Researcher: The target is a bAvd-like domain-containing protein from the Patescibacteria group.

Target sequence: MFQASYDLLRDIHLARRTFAKTEKYSLGEALERSVLDILLHITDAGRMKHEWKVAAIDQALRELERAKILMRLAWDLQQINDRRMSLWQEAAQKIGRMLGGWRKVA

Starting minibinder: SSEDFRDMAENFKRIFSRFAKHLEPKQRKRVEALVKKIEKAKNEEDIMDLFEEFEEIWEEAERTDPGFREWLESDS

Backbone model:
């Protein structure tokens, strides 16, 4: 989930370079920030005592849901193609399953 | 910091040990070996490398272990 989130962030960062100007600094920035925040909350959960761990995982899950919405919007606005949309959704689903599993054993 | 490192190491040992119980024997032994390696880790980078290895085991188990997949989905 850490590596998967890092890889997703890297790919989003690279794809954002090709967004139209009007989307790059609004939608693109929001999407990249949401995925960065997933990674930061995962890092926090790894260092926290158990009373705060679930809250950090839940924050990461909320940011993941936000990112999924923004990915769909980027696709609807033709800023990413079908292949990239499919790869990003697959990555997001994998991150979500790992976060869910981590939450169960937290 | 060394306090953060030790907290991180303890958290991941606990997590790996708990996940191991839901894996088939081959993958369980791989995760148990990672738990032992955490005990020998010198810094956060060592822990993150072991976590990356754990994620590879997880991905293989999702593909090959129906019981693990069912456990992951039991709350959804």
């Amino acid at each position: 989930m850490f590596q998967a989130s890092y890889d997703l962030l890297r790919d989003i960062h690279l794809a954002r370079r090709t967004f139209a100007k009007t989307e790059k600094y609004s939608l693109g920035e929001a999407l990249e920030r949401s995925v960065l925040d997933i990674l930061l909350h995962i890092t926090d959960a790894g260092r926290m005592k158990h009373e705060w761990k679930v809250a950090a995982i839940d924050q990461a899950l909320r940011e993941l849901e936000r990112a999924k919405i923004l990915m769909r919007l980027a696709w609807d606005l033709q800023q990413i193609n079908d292949r990239r949309m499919s790869l990003w959704q697959e990555a997001a689903q994998k991150i979500g399953r790992m976060l869910g599993g981590w939450r169960k054993v937290a | 910091s060394s306090e953060d490192f030790r907290d991180m190491a303890e958290n991941f040992k606990r997590i790996f040990s708990r996940f191991a119980k839901h894996l088939e024997p081959k993958q369980r032994k791989r995760v148990e070996a990672l738990v032992k390696k955490i005990e020998k880790a010198k810094n956060e980078e060592d822990i993150m490398d072991l976590f990356e290895e754990f994620e590879e085991i997880w991905e293989e188990a999702e593909r090959t272990d129906p019981g693990f997949r069912e456990w992951l989905e039991s709350d959804s």

Modeller: Every structure and outcome here is a computed prediction, with no binding measured.

Researcher: The first step makes the binder edits M48R and E55M. What happens?

Modeller: In helix 3, Met48 rests against target Phe2, while Glu55 touches target Met1 and hydrogen-bonds to the backbone of Met1, Phe2 and Gln3. The pair is predicted to be strongly deleterious, and the starting design remains the current lead. The variant has no reliable placement on the target. Putting a charge beside an aromatic ring and removing a carboxylate that accepts hydrogen bonds could both contribute.

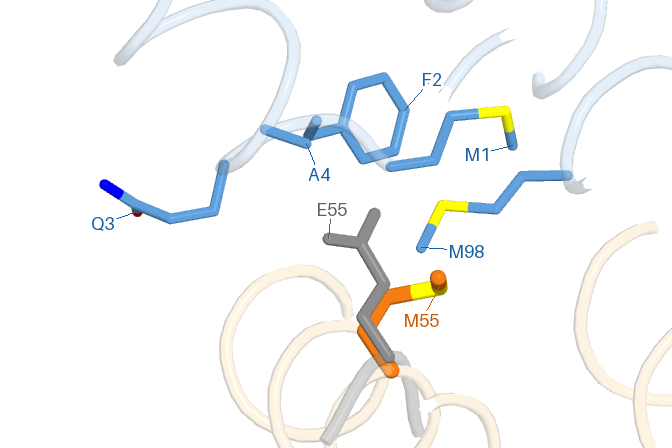
E55M beside target Met1, Phe2, Gln3 and Met98, with the old side chain gray, the new one orange and target residues blue. Here and below, any dashes link polar atoms that lie close in one sampled model; only those that persist from model to model count as bonds in the text.

Researcher: What about E55H alone, replacing that same partner of the target's first three residues?

Modeller: This variant is expected to be a weaker binder and is set aside. Its pose is uncertain too. Glutamate probably suits this site because the start of a helix exposes backbone NH groups and carries a partial positive charge, which histidine complements poorly.

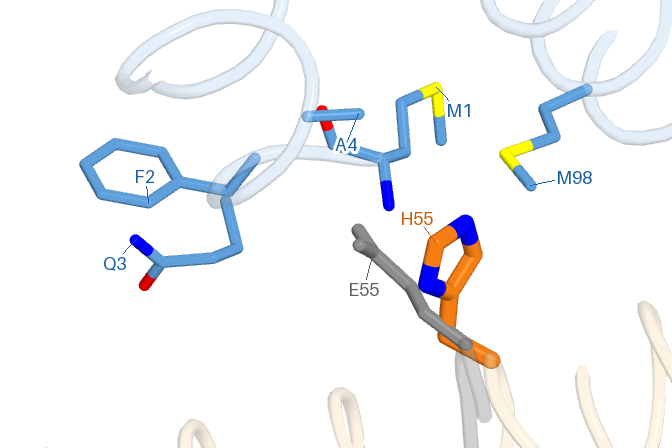
E55H near target Met1, Phe2, Gln3 and Ala4.

Researcher: How do E52R and W58Y fare together in helix 3?

Modeller: Glu52 only grazes target Gln3, whereas Trp58 lies against target Arg97 and Met98. The step is predicted to be harmful, so neither edit is kept. No dependable pose emerges to explain why or to separate the charge reversal from the smaller ring.

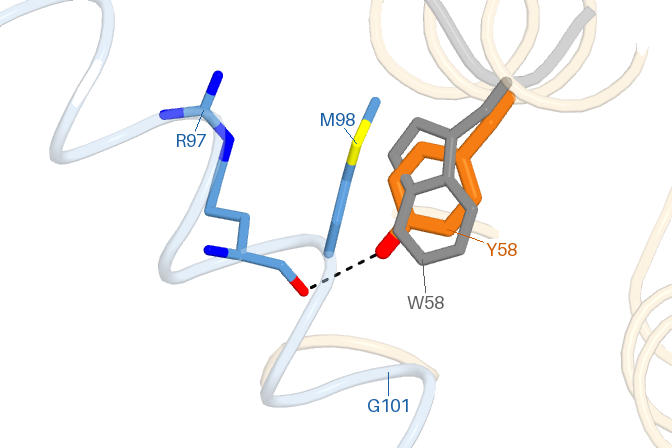
W58Y with target Arg97, Met98 and Gly101.

Researcher: And D7N, in helix 1?

Modeller: Asp7 makes only glancing contact with target Gly46, Arg47 and Lys49. The edit is predicted to be beneficial and enters the current lead. Asn7 rests on target Arg47 and hydrogen-bonds to its backbone, plausibly because an amide can donate a hydrogen bond where aspartate cannot. Nearby, binder Asn11 gains a hydrogen bond to target Lys53, and binder Phe12 trades contact with target Trp102 for Phe2.

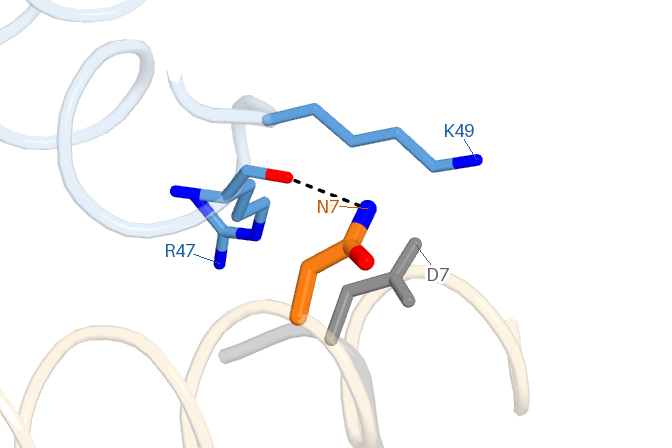
D7N beside target Arg47 and Lys49.

Researcher: The next step combines M8Y, R18L and W58Y. What do they replace?

Modeller: Met8 touches target Arg47, Arg18 contacts target Val105 and hydrogen-bonds to its backbone, and Trp58 covers target Arg97 and Met98. The result is expected to be a much weaker binder and is dropped. It cannot be placed with confidence. Leucine lacks arginine's hydrogen-bonding group, and tyrosine might crowd position 8, but no single edit can be blamed.

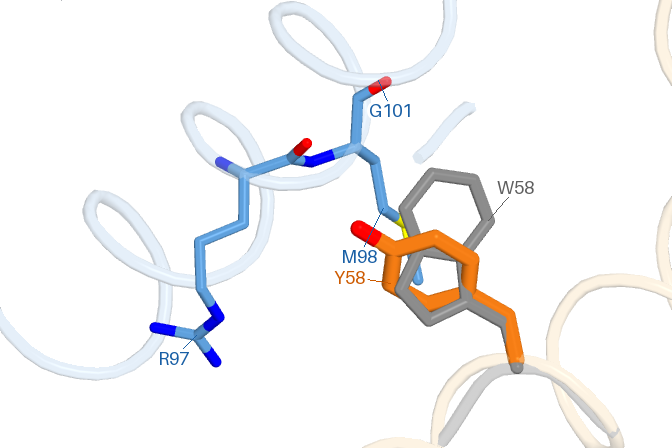
W58Y laid onto the earlier design's pose, with target Arg97, Met98 and Gly101.

Researcher: What comes of M8T, I15R and E59V?

Modeller: Met8 leans on target Arg47, Ile15 sits against target Trp102, and Glu59 forms a salt bridge with target Lys94. The combination is predicted to be deleterious, leaving the current lead in place. Thr8 and Val59 hardly reach the target, and binder Asn7 loses its hold on Arg47. Arg15 contacts target Trp102 and Val105 but brings its positive charge close to target Lys53. That repulsion and the lost salt bridge are both plausible costs.

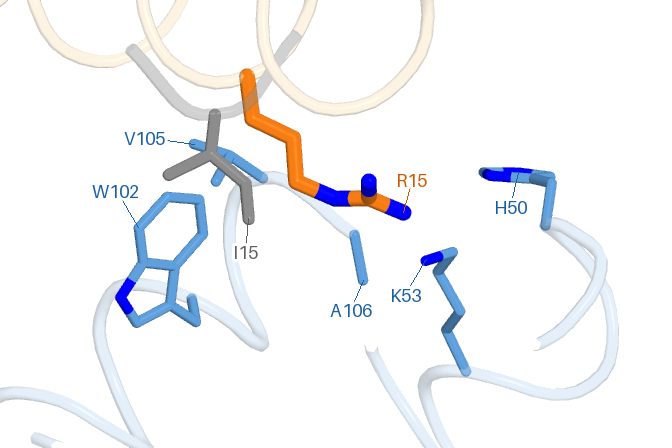
I15R among target His50, Lys53, Trp102 and Val105.

Researcher: D4A and E62D both shorten a side chain. What is the effect?

Modeller: Asp4 lies against target Arg47, and Glu62 pairs with the charge of target Arg97. This design is expected to be a stronger binder and becomes the current lead. Ala4 and Asp62 preserve those interactions, while binder Arg14 takes over from Arg18 in bonding to the backbone of target Val105. The contacts offer no clear explanation for the gain.

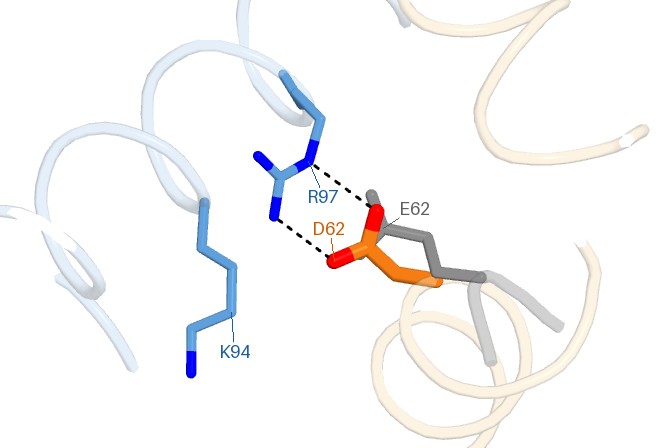
E62D beside target Lys94 and Arg97.

Researcher: What does F19M do by itself?

Modeller: Phe19, in helix 1, spans target Gly101, Trp102 and Val105. Replacing it is predicted to be harmful, so the current lead stands. Of those partners, Met19 retains only Val105, and binder Phe12 loses target Phe2. In this setting, the flexible chain seems to cover the patch less well than the broad ring.

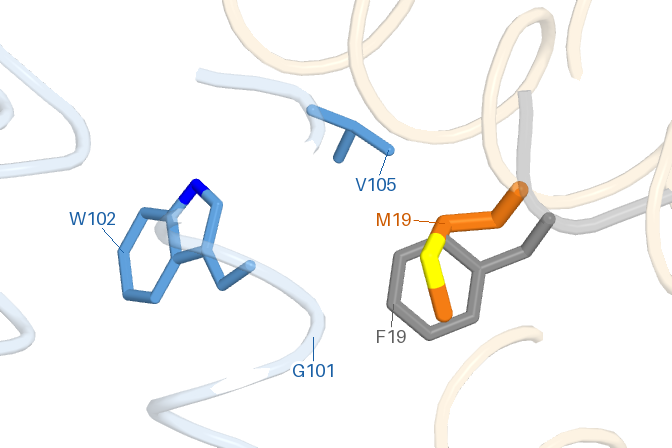
F19M with target Gly101, Trp102 and Val105.

Researcher: And if F19M comes with I15M and W58L?

Modeller: Phe19 starts on that same patch, with Ile15 on target Trp102 and Trp58 on target Met98. Together the edits are predicted to be highly beneficial, and all three join the current lead. Met15 keeps Trp102, Met19 reaches Gly101 and Val105, and Leu58 keeps Met98. Binder Phe12 regains Trp102, and binder Met8 forms a backbone-to-backbone hydrogen bond with target Gly46. Since F19M alone is unfavorable, its companions may let the helices settle differently, though their separate shares are unknown.

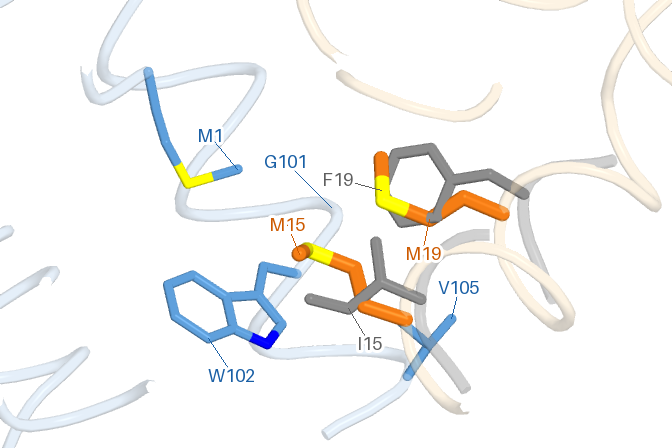
F19M and I15M near target Met1, Gly101, Trp102 and Val105.

Researcher: How about M48L, L58A and E73D?

Modeller: Met48 contacts target Phe2, Leu58 meets target Met98, and Glu73 in helix 4 lies along target Arg97. The variant is expected to be a weaker binder and is not kept. Ala58 still touches Met98, but Leu48 has no lasting contact and Asp73 only brushes Arg97. Binder Phe51 also loses target Ile42. Several small packing losses may be adding up.

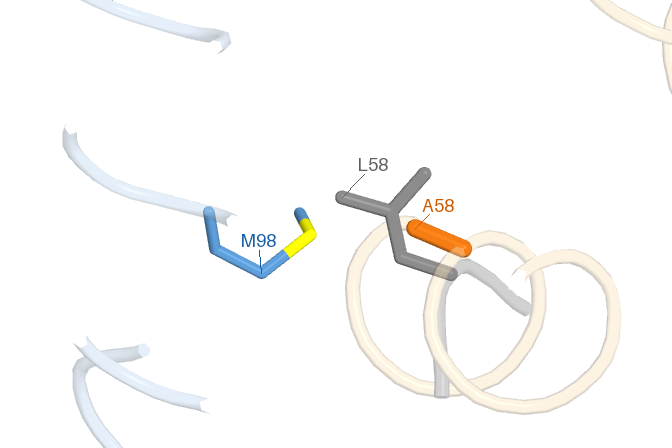
L58A beside target Met98.

Researcher: What happens with S76N, at the binder's tail?

Modeller: Ser76 is just within reach of target Lys104. The edit is predicted to be neutral, and the current lead keeps serine. Asn76 makes equally faint contact, so this loop position probably contributes little.

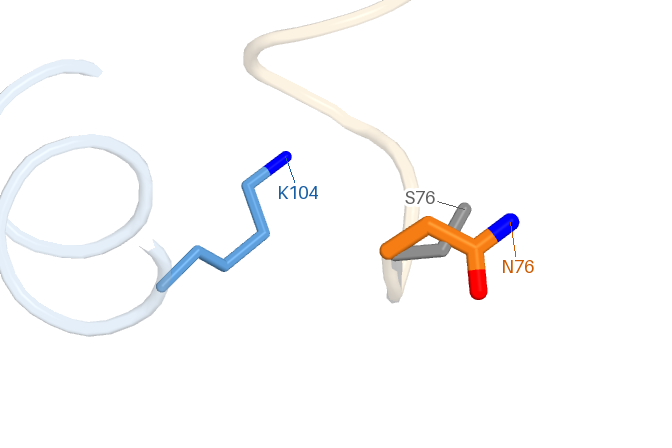
S76N near target Lys104.

Researcher: Suppose S76N is combined with R18K and M48L?

Modeller: Besides that faint tail contact, this involves Met48 on target Phe2 and Arg18, which again bonds to the backbone of target Val105 in the current lead. The set is predicted to be harmless, though it is not adopted. Lys18 touches Val105 without the hydrogen bond, Leu48 disengages, and binder Phe51 loses target Phe2 and Ile42. Those interactions appear dispensable here, for reasons the contacts leave unclear.

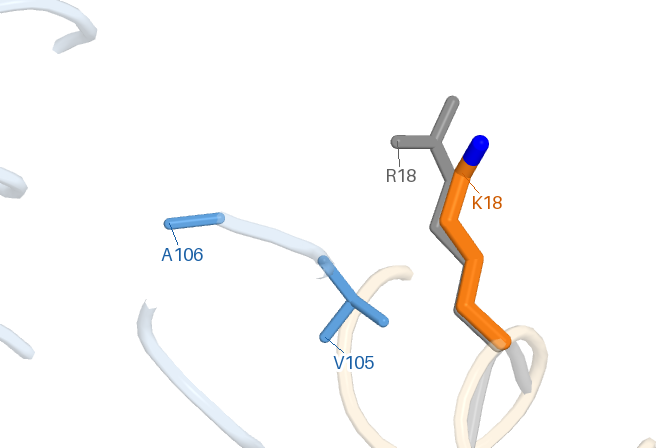
R18K with target Val105 and Ala106.

Researcher: What do E3L, R18H and D62P give?

Modeller: Glu3 skims target Lys49, Arg18 bonds to target Val105, and Asp62 forms a salt bridge with target Arg97 while touching Met98. This step is predicted to be severely harmful and is discarded. No trustworthy pose is available. Proline is a reasonable suspect, since it removes the charge and can disrupt helix 3, but its effect is not isolated.

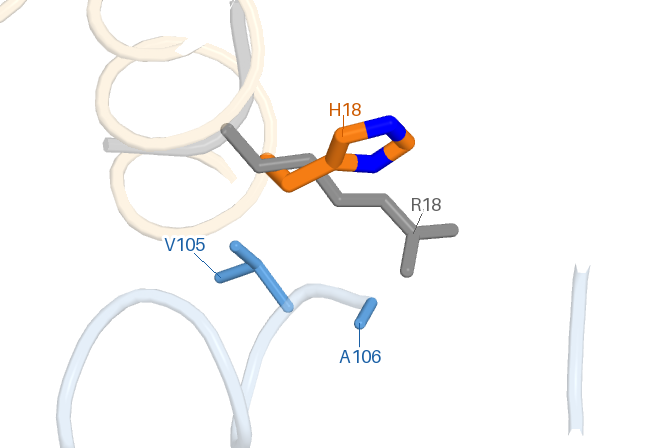
R18H beside target Val105 and Ala106.

Researcher: What about L58A alone, trimming the leucine that meets target Met98?

Modeller: It is predicted to be neutral, and Leu58 stays. Ala58 still contacts Met98, although binder Met19 slips off target Gly101. Bulk therefore seems unnecessary at position 58. The earlier setback with M48L and E73D more likely reflects E73D or the combination.

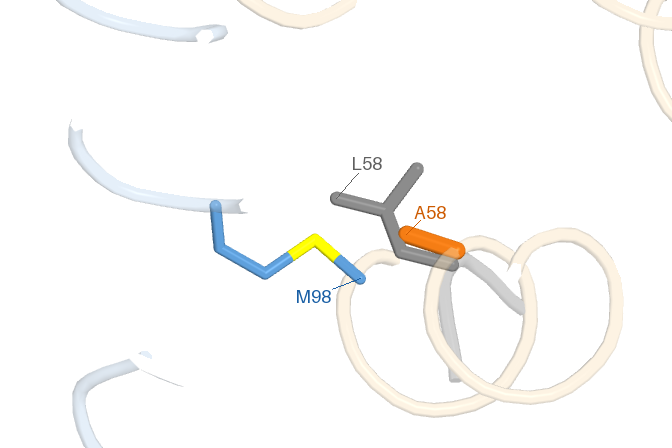
L58A with target Met98.

Researcher: D62E restores the starting residue. How does it compare?

Modeller: Asp62 pairs with target Arg97 and rests against Met98. With glutamate, the design is expected to be a weaker binder, so aspartate remains. Glu62 keeps both interactions, but binder Arg69 loses its packing against Arg97. With charge unchanged, the shorter side chain may simply fit better, which suggests that E62D contributes to the earlier gain alongside D4A.

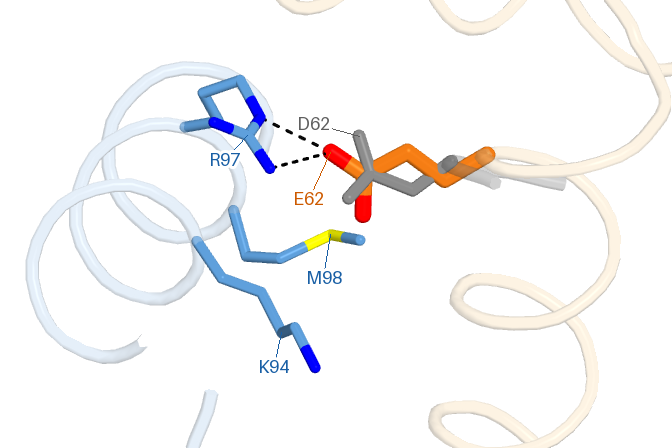
D62E among target Lys94, Arg97 and Met98.

Researcher: What is the prediction for R18Q, F51M and E55F?

Modeller: Arg18 bonds to target Val105, Phe51 nestles against target Met1, Phe2 and Ile42, and Glu55 bonds to the backbone of the target's first three residues. The edits are predicted to be strongly deleterious, and none is retained. Gln18 and Phe55 touch Val105 and Met1 respectively but make no hydrogen bonds to them, and Met51 scarcely reaches Phe2. Losing both polar and nonpolar contacts around the target's N-terminus probably matters most.

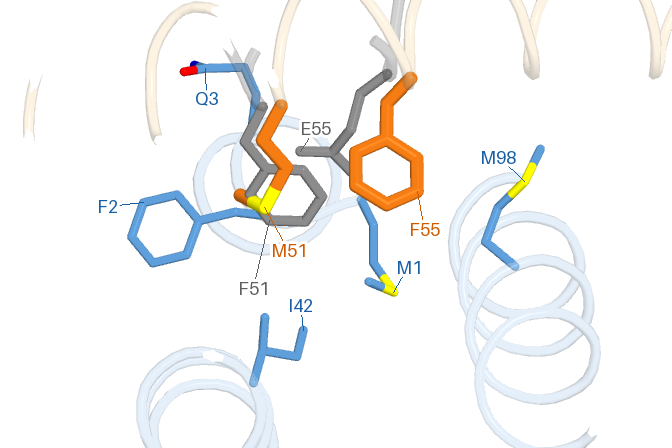
E55F and F51M near target Met1, Phe2, Gln3 and Ile42.

Researcher: And for F12L, E44K and F51L?

Modeller: Phe12 lies over target Gly46 and Trp102, Glu44 makes a salt bridge with target Arg47, and Phe51 meets target Met1, Phe2 and Ile42. This variant is expected to be a weaker binder, so the current lead holds. None of the new side chains keeps a stable contact, and binder Ala4 and Asn7 also let go of Arg47. The leucines may lack the rings' reach, while lysine cannot pair with arginine.

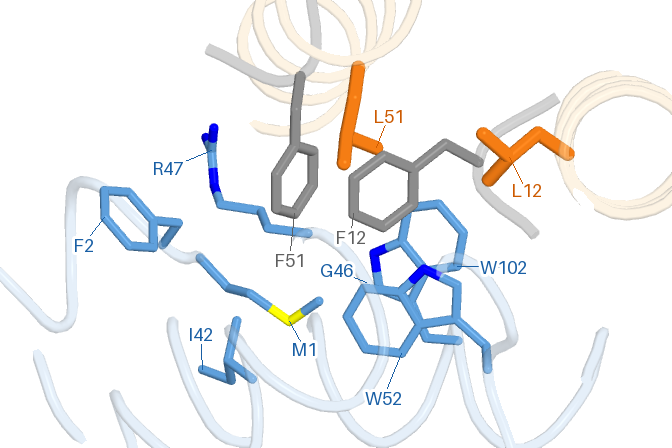
F51L and F12L with target Met1, Phe2, Ile42, Gly46 and Trp102.

Researcher: How does R18M fare with E55H?

Modeller: Both old residues bond to target backbone, Arg18 at Val105 and Glu55 at Met1, Phe2 and Gln3. The pair is predicted to be very harmful and is rejected. Met18 merely touches Val105. His55 contacts target Met98 but bonds only to Met1, and binder Glu59 loses its salt bridge to target Lys94. Given the result for E55H alone, that edit likely accounts for part of the decline.

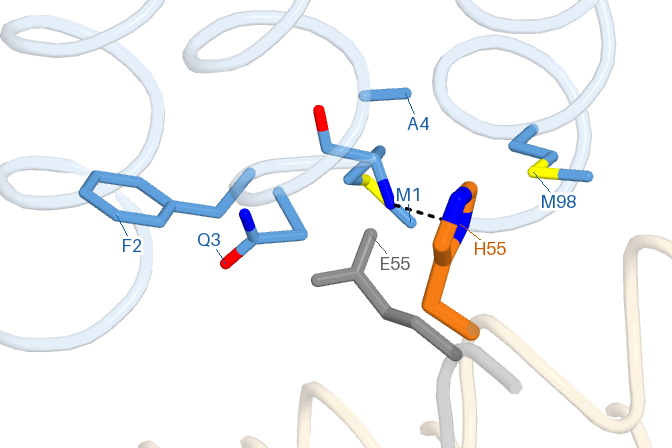
E55H beside target Met1, Phe2, Gln3 and Met98.

Researcher: What about M48L with E70A?

Modeller: Met48 touches target Phe2, while Glu70 in helix 4 has no consistent target partner. The step is predicted to be harmless but brings no gain, so the current lead is unchanged. Neither new residue engages the target steadily, and binder Phe51 loses target Ile42. Again, the contact made by Met48 looks optional.

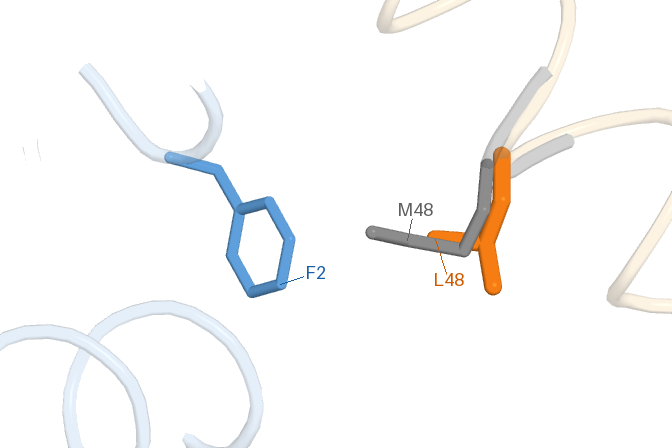
M48L near target Phe2.

Researcher: Which design comes out best overall?

Modeller: It is the current lead, carrying D4A, D7N, I15M, F19M, W58L and E62D. It is expected to be a much stronger binder than the starting design, and its interface is predicted with confidence.

Final sequence: SSEAFRNMAENFKRMFSRMAKHLEPKQRKRVEALVKKIEKAKNEEDIMDLFEEFEEILEEADRTDPGFREWLESDS

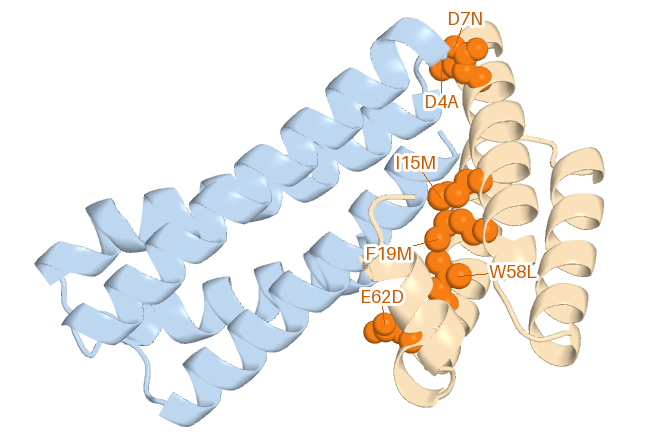
The whole final complex, with the target pale blue, the binder pale orange and side chains that differ from the start as orange spheres.

Researcher: So what does this target want from a binder?

Modeller: On binder helix 3, the predictions favor Glu55 to accept hydrogen bonds from the target's N-terminal backbone, with aromatic Phe51 packed alongside. They also favor acidic residues facing the target's positive charges: a short Asp62 at Arg97 and, on less direct evidence, Glu44 at Arg47 and Glu59 at Lys94.

On helix 1, they favor the amides of Asn7 and Asn11 along the target backbone around Gly46 and Arg47, though Asn11 is never varied. Nonpolar Phe12, Met15 and Met19 cover the target patch around Trp102 and Val105. The methionines are supported only as a set with Leu58, and the case for Phe12 and Phe51 also rests on combined edits.

Binder positions 48, 58 and 76 tolerate leucine, alanine and asparagine respectively, and position 18 tolerates lysine, although trimming several contacts at once can be costly. The predictions argue against replacing Glu55, lengthening Asp62 or introducing Met19 alone. More tentatively, they disfavor proline in helix 3 and new positive charges facing target Arg47 or Lys53.